# Mutating a nanobody against a copper-binding helical bundle

The target is a four-helix bundle copper-binding protein from Algoriphagus.

Target sequence: MNDIIQLKSNLIDSCAKAMEDCMKCAESCQKILGMESCVKVCGRCIDACKDCIYAFETGAENRGELLVRCKEACEACVEVCGSQQHDHCQKCAESCRICLEECENMML

Starting nanobody: EVQLVESGGGLVQAGGSLRLSCAASGFTVSSYNMYWYRQAPGKEREWVAAISKNGNPIYADSVKGRFTISRDNSKNTVYLQMNSLKPEDTAVYYCNVLDRISRRPFRSYWGQGTQVTVSS

The predicted pose of the binder on its target:
């Protein structure tokens, strides 16, 4: 019981941080030639994290599917942004890696 | 050392059924979330179903009500029962696990895949 409450809190916090870092990363990447893939994965991650937070805060029936979608978006962000040397890409990838871990932990 | 081996694919007419198996070795399936993905020619790999380490299934909307994920812990095997198959289910199906044995980064393991072809 206590572990589930903490897991939910960790998930929501990590999704919020991933959203924040992905927004900053996407804004910076839009100004740089050749960074369209990072913009795309960051946008996907923002949307998926937002949906995941809402689903777990409200107890949505489809929260299991939204959790997996959030995991996938974070994986893509880790892969694409993690391969880039820009500081904002590395920060976004790290926040998404933490969020990915919390998504895996929350699959109950 | 981690291995995932899919089997059970084949050619089937629309409306038919197939059962896929994913035999795992090098880890215990009940200790991890397990996933089924598929990839049609020219398309990105897409998630189909998952089973949590506690045995709870989760499905993508496109297969909900038609596919059933399950596992047999004594055989260390995950299954995907696919009913009411449609031509758009044609794809290579992959079993997947995210491994946390070495702390970070996460490592994703994939099987070789099994071909499912649904003819109309």

The site spans two glutamate-rich helical stretches of the target, Gly64 to Glu75 and Arg97 to Asn105, plus the loop residues Met107 and Leu108. All structures and binding outcomes here are computed predictions, with nothing measured experimentally.

Numbering is sequential along each chain and follows no antibody scheme. Mutations are always in the binder, and each variant is compared with the template, the best design so far.

## Variant 1

Problem: Ser52 to Tyr, Ile58 to Phe, Leu98 to Arg and Arg100 to Asn replace residues touching target Met107, Val68, Lys71 and Asn105, respectively. What happens?

Solution: Binding is predicted to weaken greatly, with no reliable pose. Added bulk, or a positive charge beside target Lys71, may be responsible.

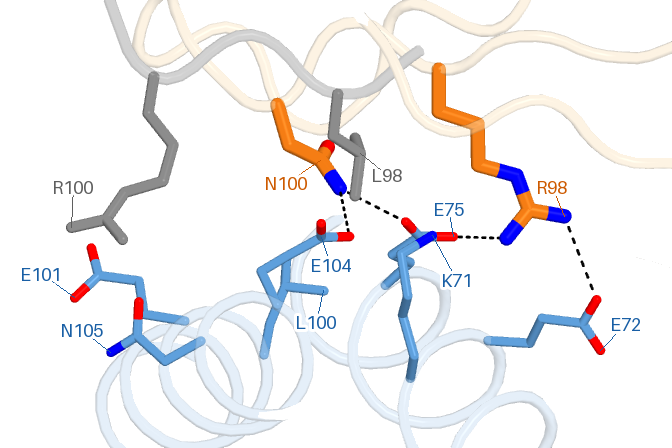
Leu98 to Arg and Arg100 to Asn near target Lys71 and Asn105, with old side chains gray, new ones orange and target residues blue. In every panel, a dashed line is a polar contact in that particular model; the description keeps to bonds found in a majority of the models.

## Variant 2

Problem: Binder Tyr35 hydrogen-bonds to target Glu104, Ser52 lies against target Met107, and Leu98 against target Lys71. What follows from Tyr35 to Phe, Ser52 to Tyr, Leu98 to Gly and Arg104 to His?

Solution: The predicted effect is strongly negative, and placement becomes uncertain. Losing the Tyr35 hydroxyl and the Leu98 side chain could both contribute.

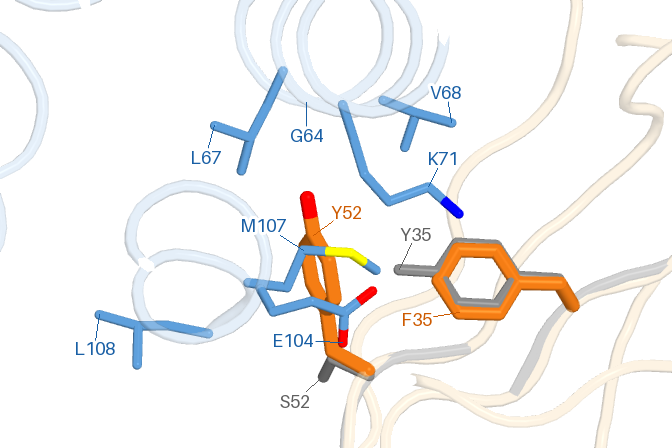
Tyr35 to Phe and Ser52 to Tyr, overlaid on the template pose near target Glu104 and Met107.

## Variant 3

Problem: Binder Asn33 and Ser52 hydrogen-bond to the target backbone at Glu104 and Leu108. How do Asn33 to Tyr, Ser52 to His, Ile58 to Leu and Tyr59 to Ser fare?

Solution: They are predicted to impair binding severely. No dependable pose emerges, perhaps because rings fit poorly where small polar groups meet the backbone.

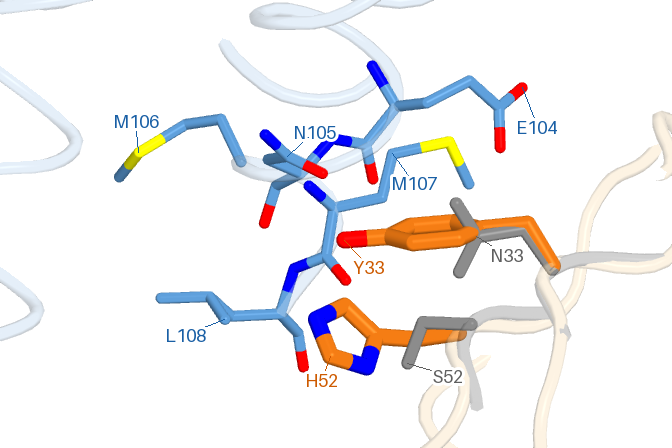
Asn33 to Tyr and Ser52 to His, overlaid on the template pose near target Glu104 and Leu108.

## Variant 4

Problem: Binder Tyr35 and Leu98 rest against target Lys71, and Phe106 against target Leu100 and Glu101. What about Tyr35 to Arg, Leu98 to Trp, Arg104 to Tyr and Phe106 to Glu?

Solution: Predicted binding weakens sharply, leaving the pose unresolved. Like charges could meet at target Lys71 and Glu101.

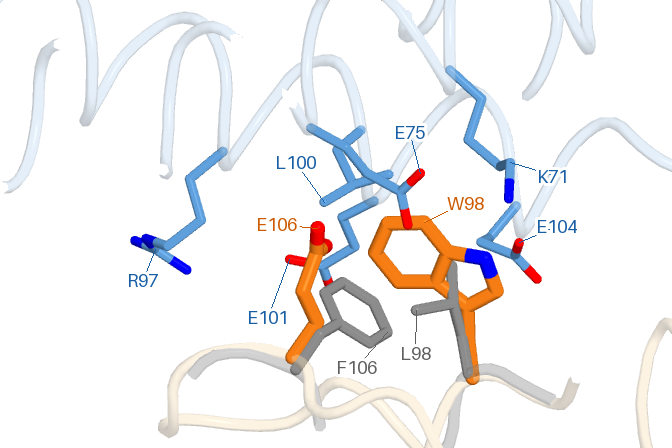
Leu98 to Trp and Phe106 to Glu, overlaid on the template pose near target Lys71 and Glu101.

## Variant 5

Problem: Binder Tyr35 and Arg100 hydrogen-bond to target Glu104 and Asn105, while Tyr59 grazes target Glu65. What do Tyr35 to Asp, Tyr59 to Asn and Arg100 to Glu do?

Solution: They are predicted to weaken binding greatly, and no convincing complex forms. The acidic site may repel the added carboxylates.

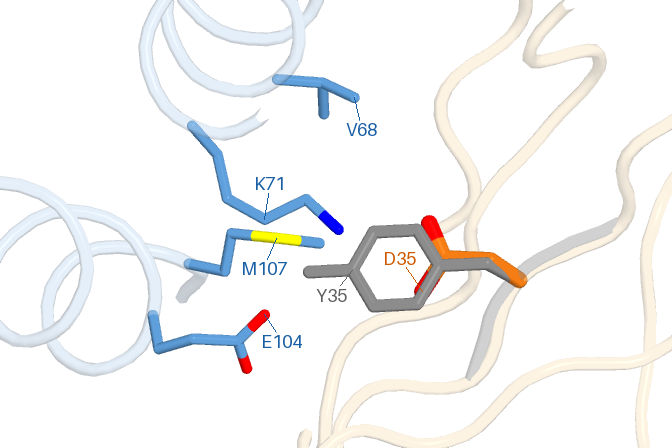
Tyr35 to Asp, overlaid on the template pose near target Lys71 and Glu104.

## Variant 6

Problem: Binder Asn33 and Tyr35 both hydrogen-bond to target Glu104. How does binding respond to Asn33 to Arg, Tyr35 to Lys, Tyr59 to Asn and Arg100 to Asn?

Solution: The predicted effect is heavily negative, without a trustworthy pose. Complementary charge may be a poor substitute for well-placed hydrogen bonds.

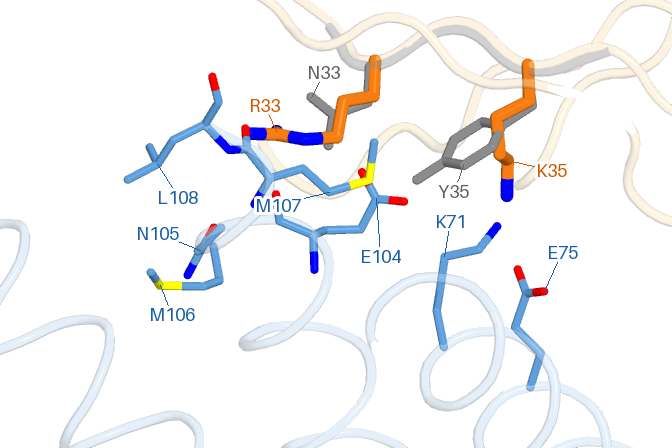
Asn33 to Arg and Tyr35 to Lys, overlaid on the template pose near target Glu104.

## Variant 7

Problem: Tyr35 to Lys and Leu98 to Glu replace partners of target Lys71 and Glu104, and Arg100 to Lys replaces a partner of target Asn105. What results?

Solution: The set is predicted to impair binding severely, with docking uncertain. Each new charge at 35 and 98 would face both an acid and a base, perhaps a worse match than neutral packing.

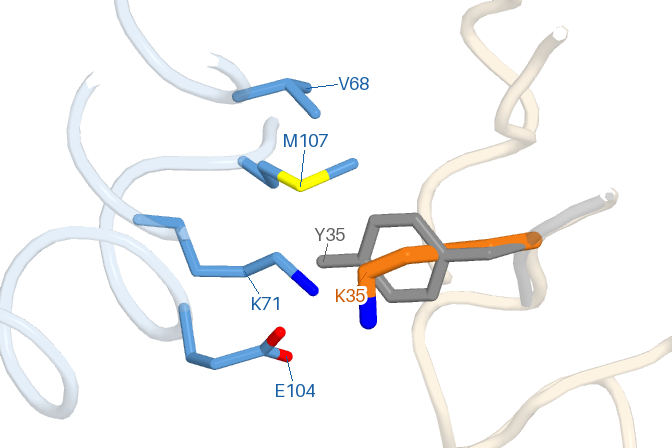
Tyr35 to Lys, overlaid on the template pose near target Lys71 and Glu104.

## Variant 8

Problem: Binder Tyr35 and Leu98 touch target Lys71, and Phe106 touches target Leu100. What comes of Tyr35 to Ile, Leu98 to Ile and Phe106 to Ile?

Solution: Predicted binding is far weaker, with no settled pose. Hydrophobicity alone seems insufficient, so shape or hydrogen bonding probably matters.

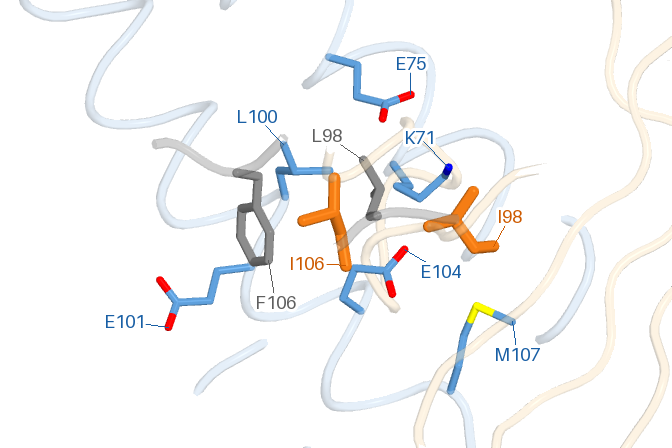
Leu98 to Ile and Phe106 to Ile, overlaid on the template pose near target Lys71 and Leu100.

## Variant 9

Problem: Binder Asn33 contacts target Glu104 and Met107, Ala50 brushes that methionine, and Ile58 meets target Gly64 and Val68. How do Asn33 to Trp, Ala50 to Val and Ile58 to Tyr fare?

Solution: The predicted effect is strongly negative. The nanobody cannot be placed reliably, possibly because the larger side chains crowd the interface.

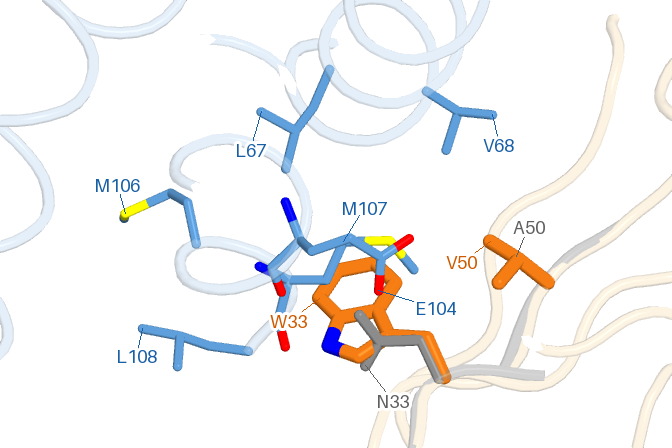
Asn33 to Trp and Ala50 to Val, overlaid on the template pose near target Met107.

## Variant 10

Problem: Binder Ile58 touches target Gly64 and Val68, while Lys53 and Ile101 lack steady partners. What follows from Lys53 to Arg, Ile58 to Leu and Ile101 to Val?

Solution: They are predicted to improve binding, and this becomes the template. Arg53 hydrogen-bonds to the backbone of target Glu104, and Leu58 trades target Val68 for Met107. Val101 lies against target Leu100 and Glu101, its backbone hydrogen-bonding to target Arg97. Binder Arg104 also gains a salt bridge to target Glu94. These conservative mutations may refine fit while preserving chemistry, though none can be credited alone.

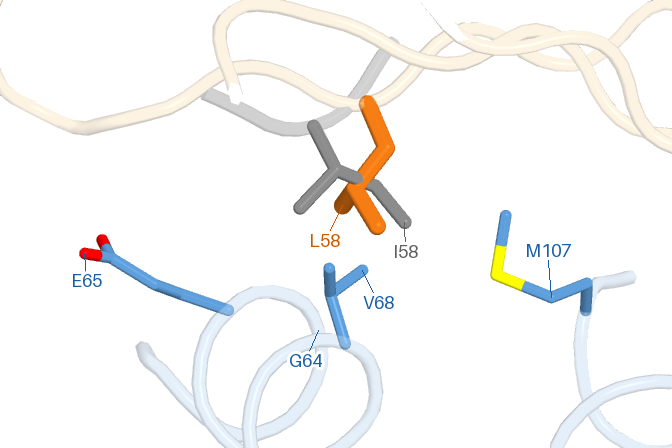
Ile58 to Leu near target Gly64, Val68 and Met107.

## Variant 11

Problem: Binder Phe106 now touches target Val78 and Leu100, while Tyr32, Asp99 and Arg100 have no lasting contacts. What do Tyr32 to Asn, Asp99 to Leu, Arg100 to Lys and Phe106 to Leu do?

Solution: Binding is predicted to strengthen, and all four carry forward. Lys100 forms a salt bridge with target Glu101, Leu106 nestles against target Leu100, Glu101 and Glu104, and Arg53 adds contacts with target Asn105 and Met107. Together these gains plausibly outweigh the losses, which include the bridge to target Glu94.

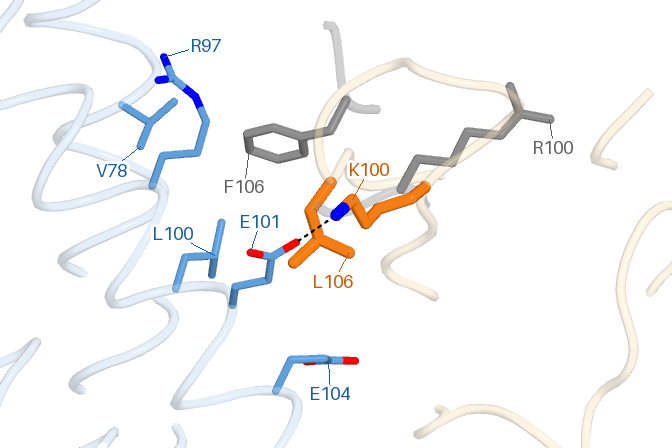
Phe106 to Leu and Arg100 to Lys near target Leu100, Glu101 and Glu104.

## Variant 12

Problem: Binder Tyr35, Leu98 and Leu106 all touch target Glu104, and Ser52 meets target Met107 and Leu108. What about Tyr35 to Arg, Ser52 to Arg, Leu98 to Ile and Leu106 to Met?

Solution: They are predicted to impair binding greatly, leaving no credible pose. Long arginines may disrupt close packing despite the site's acidity.

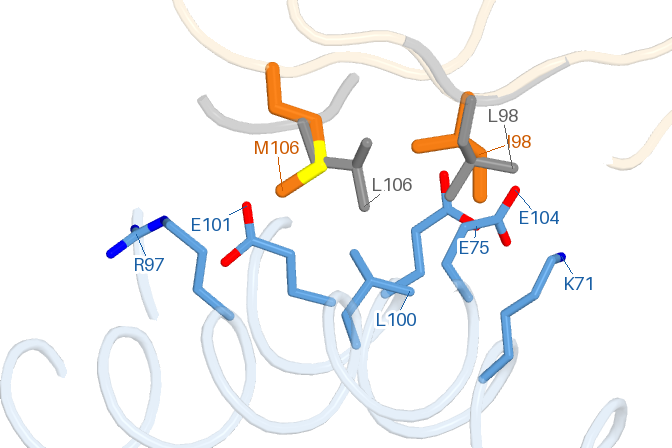
Leu106 to Met and Leu98 to Ile, overlaid on the template pose near target Leu100 and Glu104.

## Variant 13

Problem: Tyr35 to Phe and Leu106 to Met alter partners of target Glu104, while Ser52 to Val and Leu58 to His alter partners of target Met107. What happens?

Solution: Predicted binding weakens drastically, and the pose is uncertain. The missing Tyr35 hydroxyl is again a suspect, but is not tested alone.

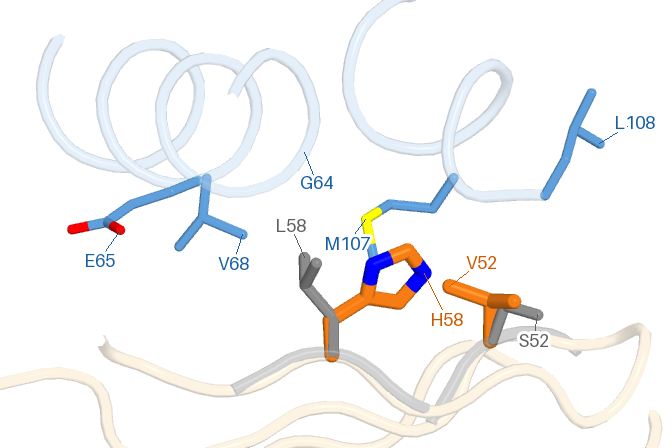
Leu58 to His and Ser52 to Val, overlaid on the template pose near target Gly64 and Met107.

## Variant 14

Problem: Binder Tyr35, Arg53 and Leu106 contact target Glu104, and Ser108 hydrogen-bonds to target Glu75. How do Tyr35 to Asn, Arg53 to Thr, Leu106 to His and Ser108 to Lys fare?

Solution: The predicted effect is strongly negative, with no clear docking. The shorter residues at 35 and 53 may fail to reach their partners.

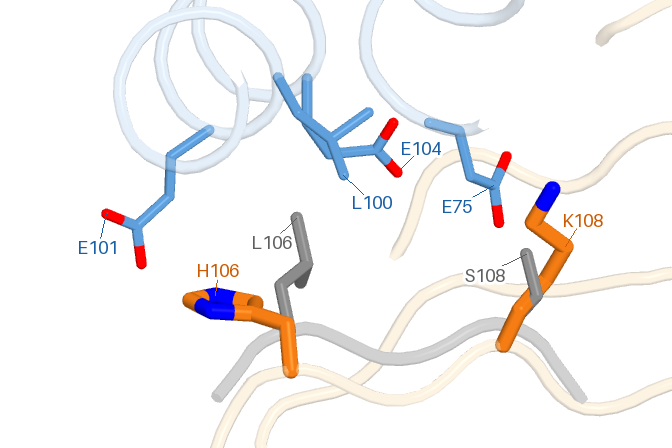
Leu106 to His and Ser108 to Lys, overlaid on the template pose near target Glu75 and Glu104.

## Variant 15

Problem: Tyr35 to Ser, Leu58 to Tyr, Lys100 to Arg and Leu106 to Phe replace residues touching target Glu104, Met107, Glu101 and Leu100, respectively. What results?

Solution: Binding is predicted to weaken greatly. Ser35 loses target Glu104 and only grazes target Lys71, whose hydrogen bond with binder Tyr37 disappears. Phe106 misses target Leu100. Arg100 keeps the salt bridge and Tyr58 gains a hydrogen bond to the backbone of target Leu108, but the losses apparently matter more.

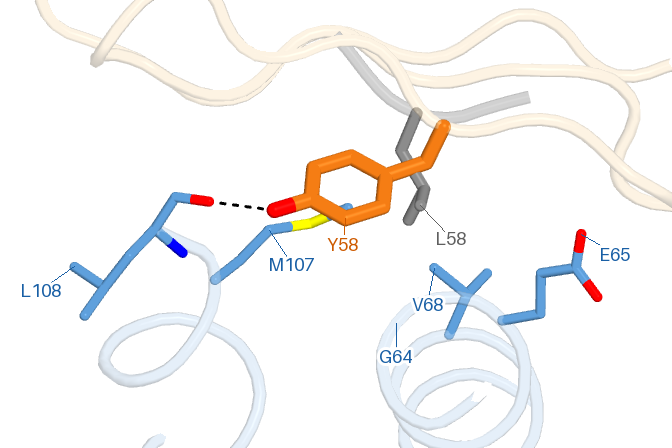
Leu58 to Tyr near target Gly64, Met107 and Leu108.

## Variant 16

Problem: Ser102 to Gly, Arg103 to Gly, Arg104 to Leu and Arg107 to Ala replace CDR3 residues without steady target contacts. How does binding respond?

Solution: The predicted effect is positive, making this the template. The new residues also lack steady partners, so contacts do not explain the gain.

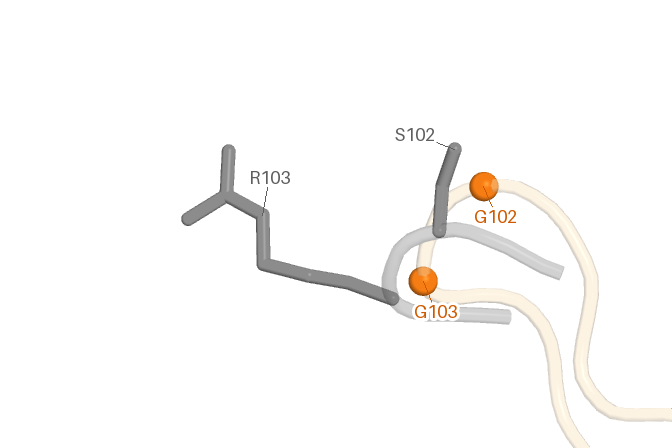
Ser102 to Gly and Arg103 to Gly, with no target residue close enough to draw.

## Variant 17

Problem: Binder Arg53 hydrogen-bonds to the target backbone, Asn54 skims target Leu108, and Leu98 and Leu106 touch target Leu100. What follows from Arg53 to His, Asn54 to Arg, Leu98 to Ser and Leu106 to Gly?

Solution: They are predicted to impair binding severely. The nanobody docks differently: His53 and Ser98 hydrogen-bond to target Lys71 and Arg69, respectively, and Arg54 forms a salt bridge with target Glu104. Losing the leucines and backbone bonds probably undermines the earlier pose.

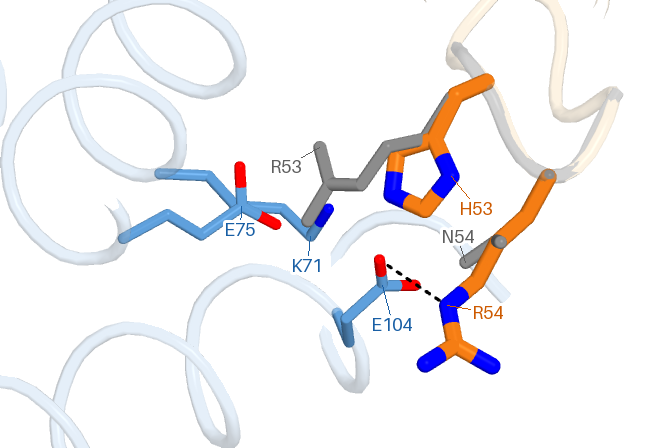
Arg53 to His and Asn54 to Arg near target Lys71 and Glu104, with the template overlaid on the new pose.

## What the target wants

Variant 16, which includes the mutations of variants 10 and 11, is best overall and is predicted to bind far better than the start.

Final sequence: EVQLVESGGGLVQAGGSLRLSCAASGFTVSSNNMYWYRQAPGKEREWVAAISRNGNPLYADSVKGRFTISRDNSKNTVYLQMNSLKPEDTAVYYCNVLLKVGGLPLASYWGQGTQVTVSS

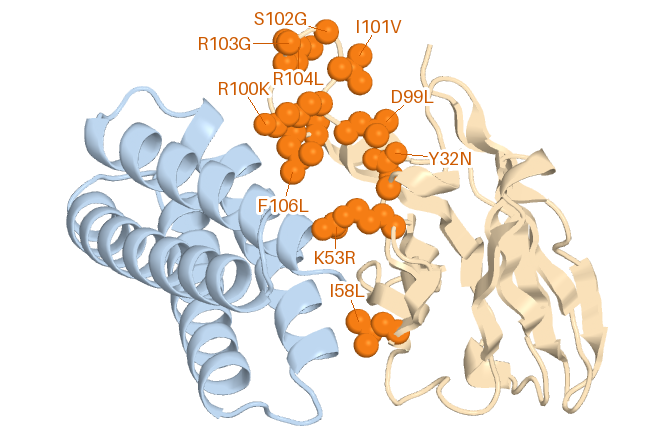
The final complex, with the target pale blue, the binder pale orange and side chains that differ from the start as orange spheres.

The predictions favor neutral side chains around target Lys71 and Glu104: binder Asn33, Tyr35 and Tyr37 for hydrogen bonds, and Leu98 and Leu106 for packing that extends to target Leu100. Against target Met107 and Leu108, they favor small polar Ser52 and Asn56 with aliphatic Leu58, while binder Trp47 covers target Val68. Positive charge suits positions with a specific partner, as binder Arg53 has in the target backbone and Lys100 in target Glu101.

They disfavor replacing binder Tyr35 or Leu98, enlarging Asn33 or Ser52, and adding acids near the target's glutamates. Because mutations always come in groups here, each of these preferences remains an inference.